Client: The target is a DUF1844 domain-containing protein from Actinomycetota: MAEGAVPTEQELLESLDRIGVADVLVQALATTASIGFRRVSADTRDLPQVRLAIEALRALEPVLRESGADEAVVRDLEQARMNLQLAYAKAVTEHEQQPSDDGV

The starting design is a 70-residue minibinder: SKELREKKILKFLLMILAYKYVLKKYPKNAEELMKIKDEYFIRPLESPDEEAEEVFQDFMEALRELAKNN

Computed backbone of the complex, before any changes:
């Protein structure tokens, strides 16, 4: 039985060869989604970055699915992308409805 | 340097493994674990390569604190 609830560095090193490309890709896409949600927010808005995040998630989700990644993980990423797309559409609509040069 | 970057990559891989292990063991704490992960997985992208060991140790300590409190 493993001592403590968290593996030691040595135990992690001994299991390093179990890490796959899918594991790394999942974390990269999760981080991408997190950045997307930050950039869709009004305070830190950068809509081109949100669009890039959406496109990356959409392009790479099939790669994850074909790699045998946990279906729950892929579904969570798909849900995050869908939520981000909805937020993006709303943000774009808000920008178009405000006169950008009026100082309103 | 090249050697420092390779160590940074290694430490990041170990963080992924530790996260997966702790998530399996504490599935009811997944939301708190995700907050910890989000905070510490961005750090390697923003940090100088020589700080990789400190980032790793801080992340592991955060995981240990979560486990101790649950």
């Amino acid at each position: 039985m493993a001592e403590g609830a968290v593996p030691t560095e040595q135990e992690l090193l001994e299991s390093l060869d179990r890490i796959g490309v899918a594991d790394v890709l999942v974390q990269a896409l999760a981080t991408t989604a997190s950045i997307g949600f930050r950039r869709v927010s009004a305070d830190t808005r950068d809509l081109p970055q949100v669009r890039l995040a959406i496109e990356a998630l959409r392009a790479l989700e099939p790669v994850l699915r074909e790699s045998g990644a946990d279906e729950a993980v892929v579904r969570d990423l798909e849900q995050a992308r869908m939520n981000l797309q909805l937020a993006y559409a709303k943000a774009v609509t808000e920008h178009e409805q405000q006169p950008s040069d009026d100082g309103v | 340097s090249k050697e420092l970057r390779e160590k940074k990559i290694l430490k990041f891989l170990l963080m992924i493994l530790a996260y997966k292990y702790v998530l399996k063991k504490y599935p009811k704490n997944a939301e708190e674990l995700m907050k910890i992960k989000d905070e510490y997985f961005i750090r390697p992208l923003e940090s100088p390569d020589e700080e990789a060991e400190e980032v790793f140790q801080d992340f592991m300590e955060a995981l240990r604190e979560l486990a101790k409190n649950n």

How does it sit?

Consultant: The structures and outcomes here are all computed rather than measured, and real binding may differ. The binder's first helix lays Leu10, Leu13, Leu14, Leu17 and Ala18 against a hydrophobic patch formed by target Leu12, Leu13, Leu16 and Ile19. On either side, binder Lys11 and Lys20 form salt bridges with target Glu9 and Asp23. The second helix reaches target Gln27, and the third covers target Val6, Glu9 and Leu12.

Each step is compared with the parent sequence, the best design so far. Residues are the binder's unless I call them the target's.

Client: Explain briefly how L13Y/Y19I/Y21H/F41L changes binding.

Consultant: It is predicted to erode binding severely. In the parent, Leu13 rests on target Leu16 and Ile19, Tyr21 on target Pro7, and Phe41 on target Gln27. The variant cannot be placed reliably, so which substitution matters is unclear.

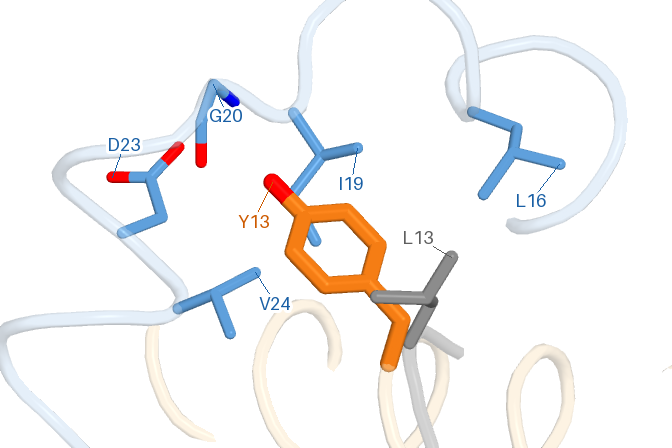
L13Y overlaid on the parent's pose, old side chain gray and new orange, with target residues including Leu16, Ile19 and Val24 in blue. The close-ups each come from a single predicted structure, whose polar contacts are dashed; the description keeps to bonds found in a majority of the models.

Client: Would L10N/L17M/K25N/I42L hurt how the binder sticks?

Consultant: Yes, it's predicted to hurt. Leu10 and Leu17 both cover target Leu16 in the parent. The new arrangement is uncertain, but polar Asn10 may suit that greasy surface poorly.

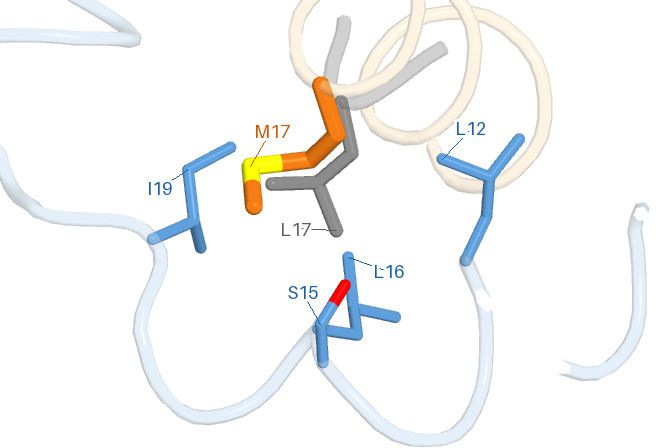
L17M beside target Leu12, Ser15, Leu16 and Ile19.

Client: Is K11D/Y19T/Y21I/K25V an upgrade?

Consultant: No, a predicted downgrade. Lys11 pairs with target Glu9, and aspartate could turn that attraction into repulsion. That is an inference, given four substitutions and no dependable pose.

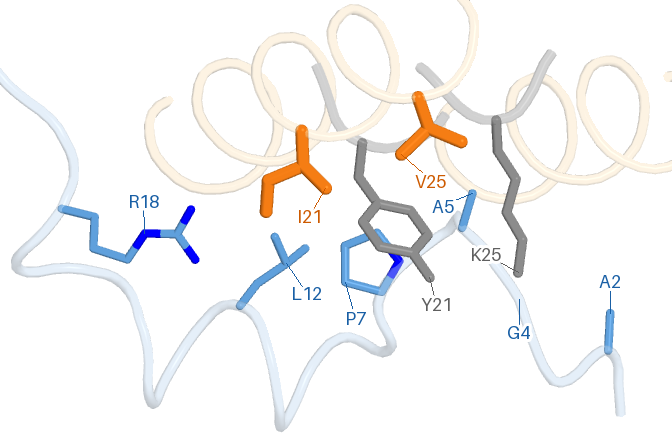
Y21I and K25V near target Gly4, Ala5 and Pro7.

Client: How would Y21H/E51S change engagement with the target?

Consultant: It should weaken engagement greatly. Tyr21 lies against target Pro7, while Glu51 has no lasting partner on the target. Histidine offers proline a smaller ring, but the variant's placement is too uncertain to establish a cause.

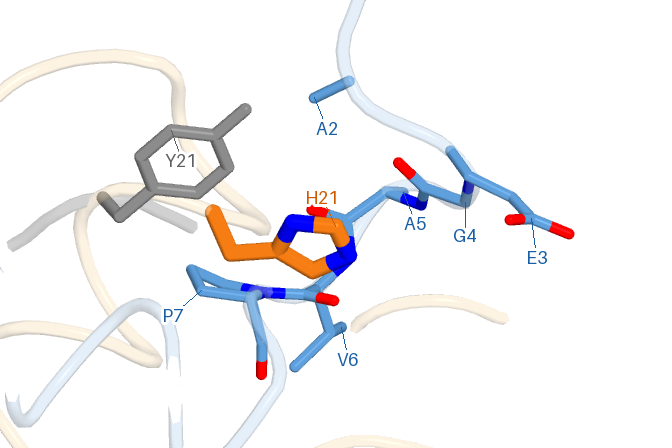
Y21H overlaid on the parent's pose, near target Ala5, Val6 and Pro7.

Client: Tell me plainly whether L17M/K25R helps or harms.

Consultant: It harms predicted binding badly. Leu17 meets target Leu16 and Ile19, and Lys25 meets target Ala5. Flexible methionine may fill leucine's place less well, though the new contacts are unresolved and arginine could contribute.

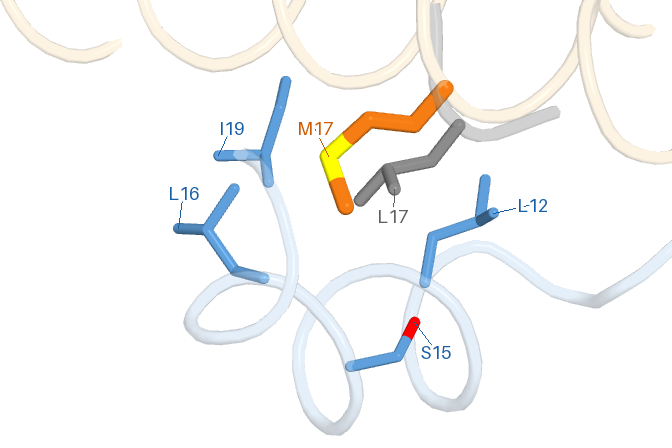
L17M overlaid on the parent's pose, beside target Leu16 and Ile19.

Client: What does Y19E/D38S/F41W/L63I do to binding?

Consultant: It is expected to erode it sharply. Phe41 sits on target Gln27 and Leu63 on target Val6, while the other two only graze the target. A larger ring or different branching might spoil the fit, but no trustworthy pose emerges.

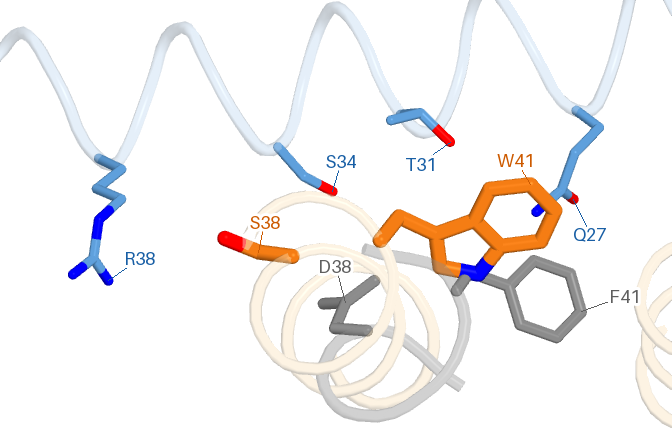
F41W and D38S with target Gln27, Thr31, Ser34 and Arg38.

Client: Would F12W/Y21H/M34F/E51D hurt binding?

Consultant: No, it should help, actually, and this becomes the parent sequence. Phe12 has no stable target contact, whereas the larger Trp12 reaches target Val24, plausibly extending the hydrophobic interface. His21 stays on target Pro7, so histidine is tolerable in this company. Positions 34 and 51 remain without steady contacts. Elsewhere, Lys37 gains a hydrogen bond to target Gln27, and Lys25 loosens from target Ala5. No substitution can take sole credit.

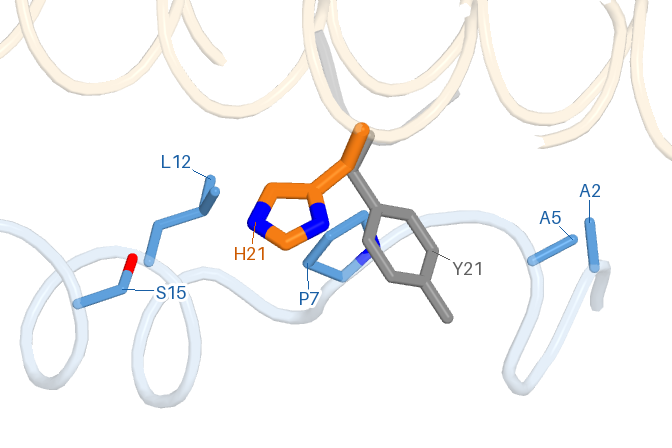
Y21H near target Ala5, Pro7 and Leu12.

Client: Is K20Y/F34N/D38N/F56V an upgrade on that parent?

Consultant: No, a steep predicted downgrade, with no reliable placement. Tyrosine cannot reproduce Lys20's salt bridge to target Asp23, and valine would likely cover less of target Glu9 and Leu12 than Phe56 does. Asp38's hydrogen bond to target Ser34 is also at stake.

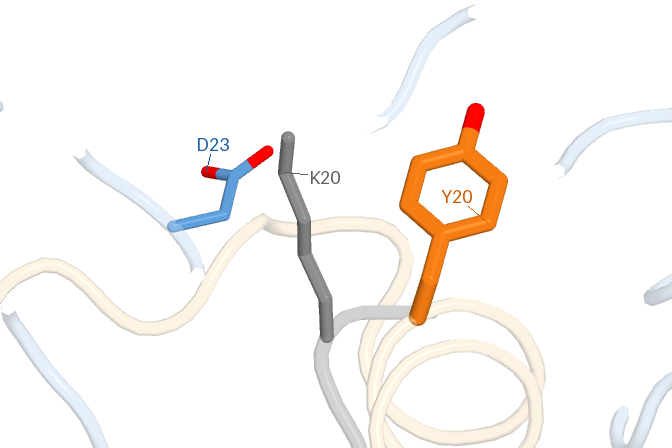
K20Y overlaid on the parent's pose, opposite target Asp23.

Client: How would E46W/A67W change engagement?

Consultant: It weakens modelled engagement greatly. Glu46 forms a salt bridge with target Arg38, whereas Trp46 finds no steady partner. Trp67 settles on target Ala5, which Ala67 only brushes. That added packing seems a poor exchange for the charge pair.

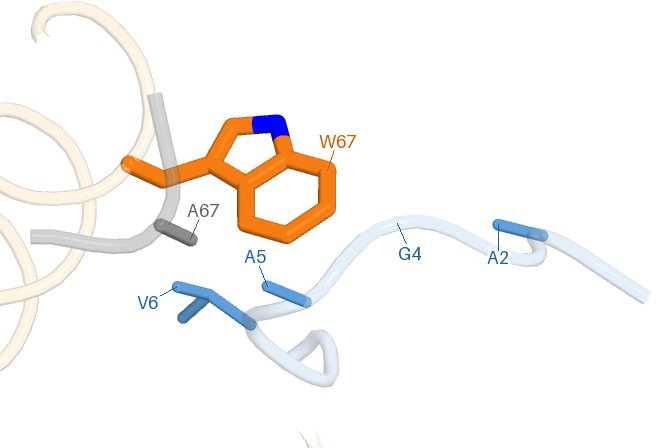
A67W beside target Ala2, Gly4, Ala5 and Val6.

Client: Does L45H/E53R help or harm?

Consultant: It is predicted to do considerable harm. Leu45 just grazes target Thr31, and Glu53 sits near the like charge of target Glu9, so arginine there looks attractive on paper. The variant has no convincing pose, and the old contacts don't explain the result.

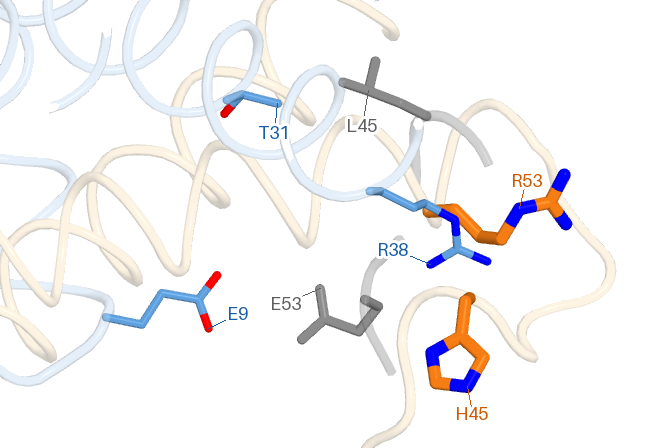
L45H and E53R overlaid on the parent's pose, with target Glu9, Thr31 and Arg38.

Client: How does Y19D/K20Y/V22A/K25R change binding?

Consultant: It erodes predicted binding heavily. Tyr19 now rests on target Gln27, Lys20 pairs with target Asp23, and Val22 meets target Val6. Shrinking two packing residues while removing that charge could explain it, although the new geometry is uncertain.

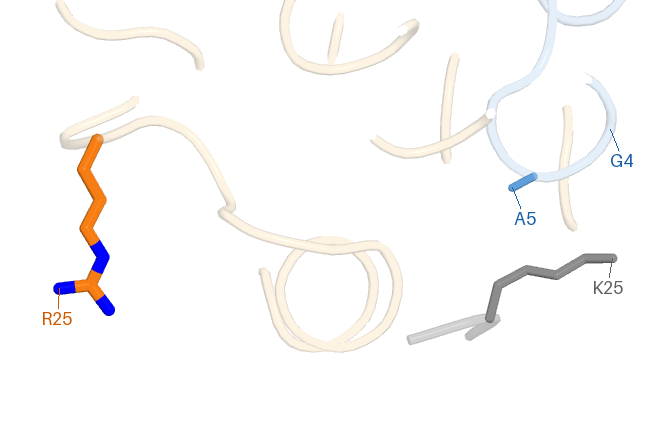
K25R overlaid on the parent's pose, near target Gly4 and Ala5.

Client: Would L13Y/L14M hurt the binder's hold?

Consultant: Yes, it's predicted to hurt a lot. Leu13 covers target Leu16 and Ile19, while Tyr13 shifts to target Ile19 and Val24. Met14 keeps leucine's contacts with target Leu12 and Leu13 and adds target Glu9 and Leu16. Farther off, Ile42 loses target Ser34. Touching more residues need not mean fitting better, and the leucines may simply match this patch's shape.

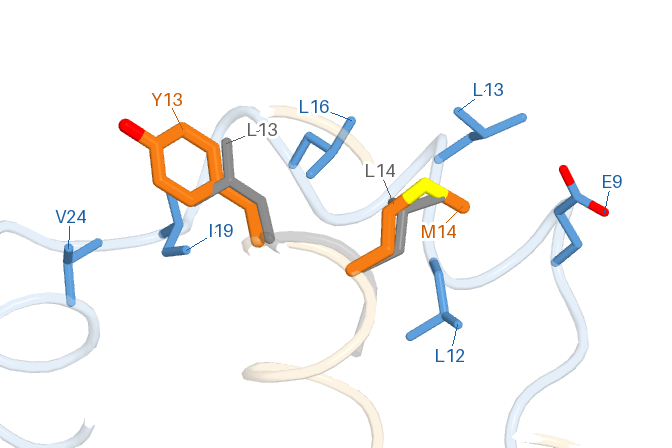
L14M and L13Y against target Glu9, Leu12, Leu13, Leu16, Ile19 and Val24.

Client: Is L10W/L14W/V22M/L63Y an upgrade?

Consultant: No, a major computed downgrade. Both tryptophans reach target Leu16, but position 14 gives up target Leu13. Met22 keeps target Val6, which Tyr63 now only skims. Despite some gains nearby, Lys11 loses its salt bridge to target Glu9, Ile16 loses target Ile19, and Ala18 loses target Leu12. The bulky rings may be pushing their neighbours out of position.

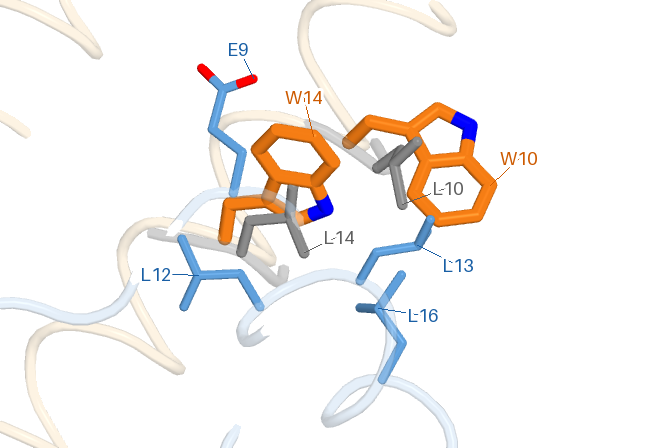
L14W and L10W against target Glu9, Leu12, Leu13 and Leu16.

Client: How would L10W/A18I/I42N/R64F alter engagement?

Consultant: It should weaken it markedly. In the parent, Ala18 fits against target Leu12, Ile42 against target Ser34 and Ile35, and Arg64 against target Val6. Crowding at position 18 or lost hydrophobic contact at 42 is plausible, but there is no firm pose to judge from.

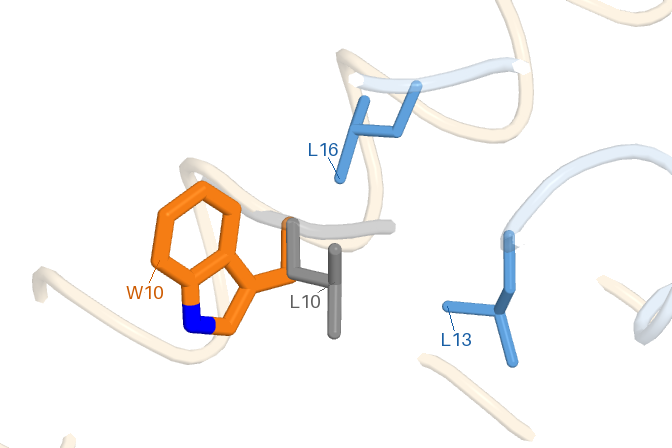
L10W overlaid on the parent's pose, beside target Leu13 and Leu16.

Client: Plainly, does L23K/P44Q help or harm?

Consultant: It helps predicted binding greatly, and both substitutions join the parent sequence. Neither old residue holds a target contact. Lys23 merely brushes target Val73, Gln44 has no steady partner, and Ile42 loses target Ser34, so contacts don't explain the gain. Replacing proline may steady the second helix, and lysine may suit an exposed site, but neither idea is tested alone.

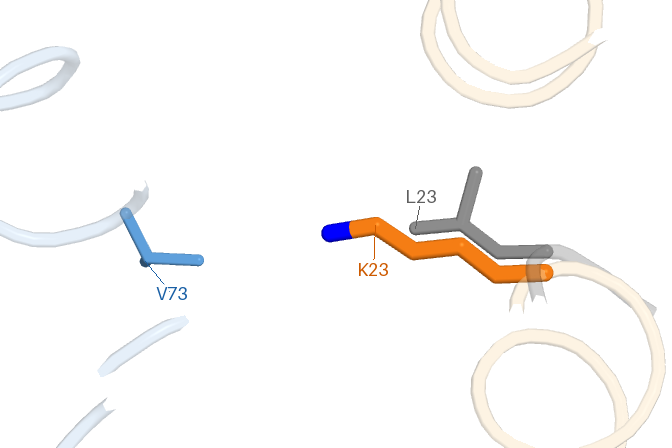
L23K near target Val73.

Client: How does L14T/L17T/K25E/K37T change binding from there?

Consultant: It is expected to erode it severely, leaving no clear pose. Leu14 and Leu17 span the target's hydrophobic patch, and Lys37 hydrogen-bonds to target Gln27. Threonine is probably too small and polar for the first role and too short for the second.

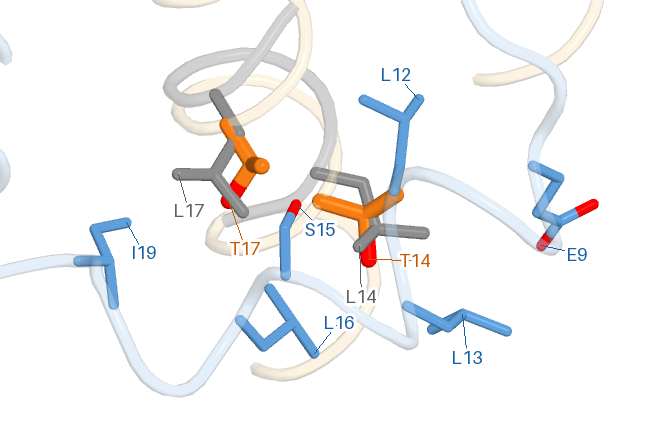
L17T and L14T facing target Leu12, Leu13, Leu16 and Ile19.

Client: Would L13A/V22I/K37R/A67Q hurt?

Consultant: Yes, it's predicted to hurt substantially. Ala13 scarcely reaches target Leu16 and Ile19, which leucine covers. Ile22 keeps target Val6, Gln67 rests on target Ala5, and Arg37 retains the hydrogen bond to target Gln27 while adding one to target Thr31. These peripheral gains apparently cannot offset a gap in the central packing.

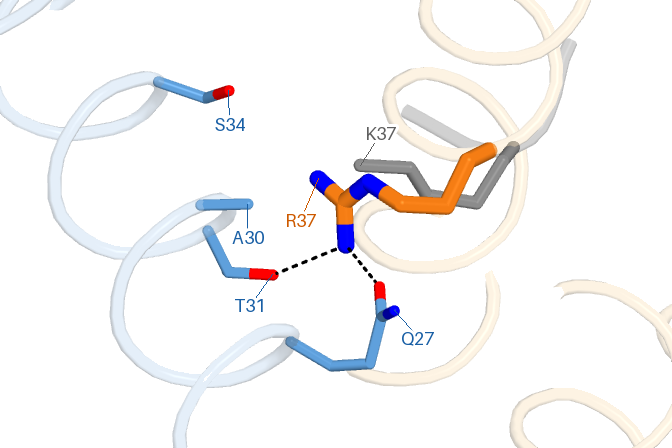
K37R with target Gln27, Ala30, Thr31 and Ser34.

Client: Is L4E/W12F/K35R/E61K an upgrade?

Consultant: No, a large predicted downgrade. Trp12 lies on target Val24 and Ala28, and Phe12 holds neither. The other three positions lack steady target contacts before and after. His21 gains a hydrogen bond to the backbone of target Ala5, but Leu10 loses target Leu13 and Glu46 loses its salt bridge to target Arg38. This supports a role for tryptophan without isolating it.

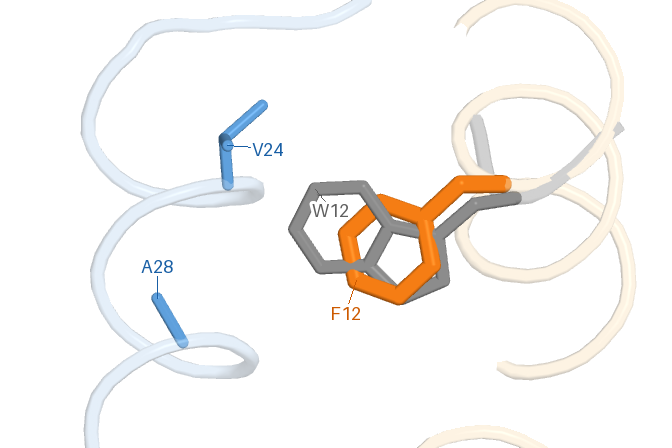
W12F beside target Val24 and Ala28.

Client: Which design is best overall?

Consultant: The one carrying F12W/Y21H/L23K/M34F/P44Q/E51D, with a confidently modelled interface and far better predicted binding than the start: SKELREKKILKWLLMILAYKHVKKKYPKNAEELFKIKDEYFIRQLESPDEDAEEVFQDFMEALRELAKNN

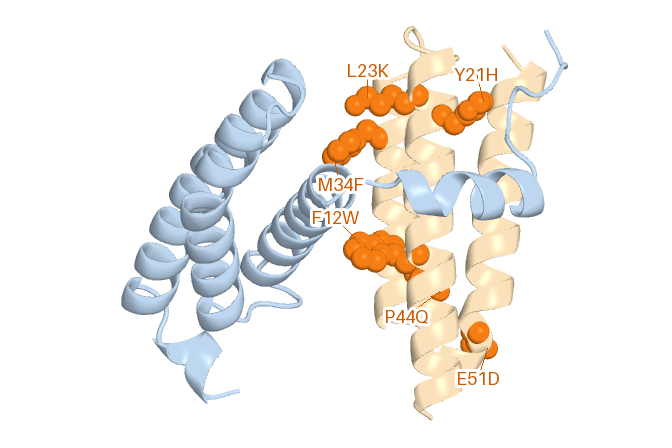
The final complex, with the target pale blue, the binder pale orange and side chains that differ from the start as orange spheres.

Client: What does this target want from a binder?

Consultant: The predictions favor a closely fitted hydrophobic face on the first helix. Leucines at 10, 13, 14 and 17, with Ile16 and small Ala18, cover target Leu12, Leu13, Leu16 and Ile19, while a large aromatic at 12 reaches target Val24 and Ala28. A ring at 21 meets target Pro7, Val22 and Leu63 meet target Val6, and Phe56 and Met60 close over target Leu12.

Around that face, they favor complementary polar groups: Lys11 for target Glu9, Lys20 for target Asp23, Glu46 for target Arg38, and hydrogen bonds from Lys37 and Asp38 to target Gln27 and Ser34. They also favor Lys23 and Gln44 together, despite little direct contact.

They disfavor designs that shrink, enlarge or add polarity to the central leucines, or that give up salt bridges for extra packing. Because the substitutions come in groups, each single-position preference remains an inference.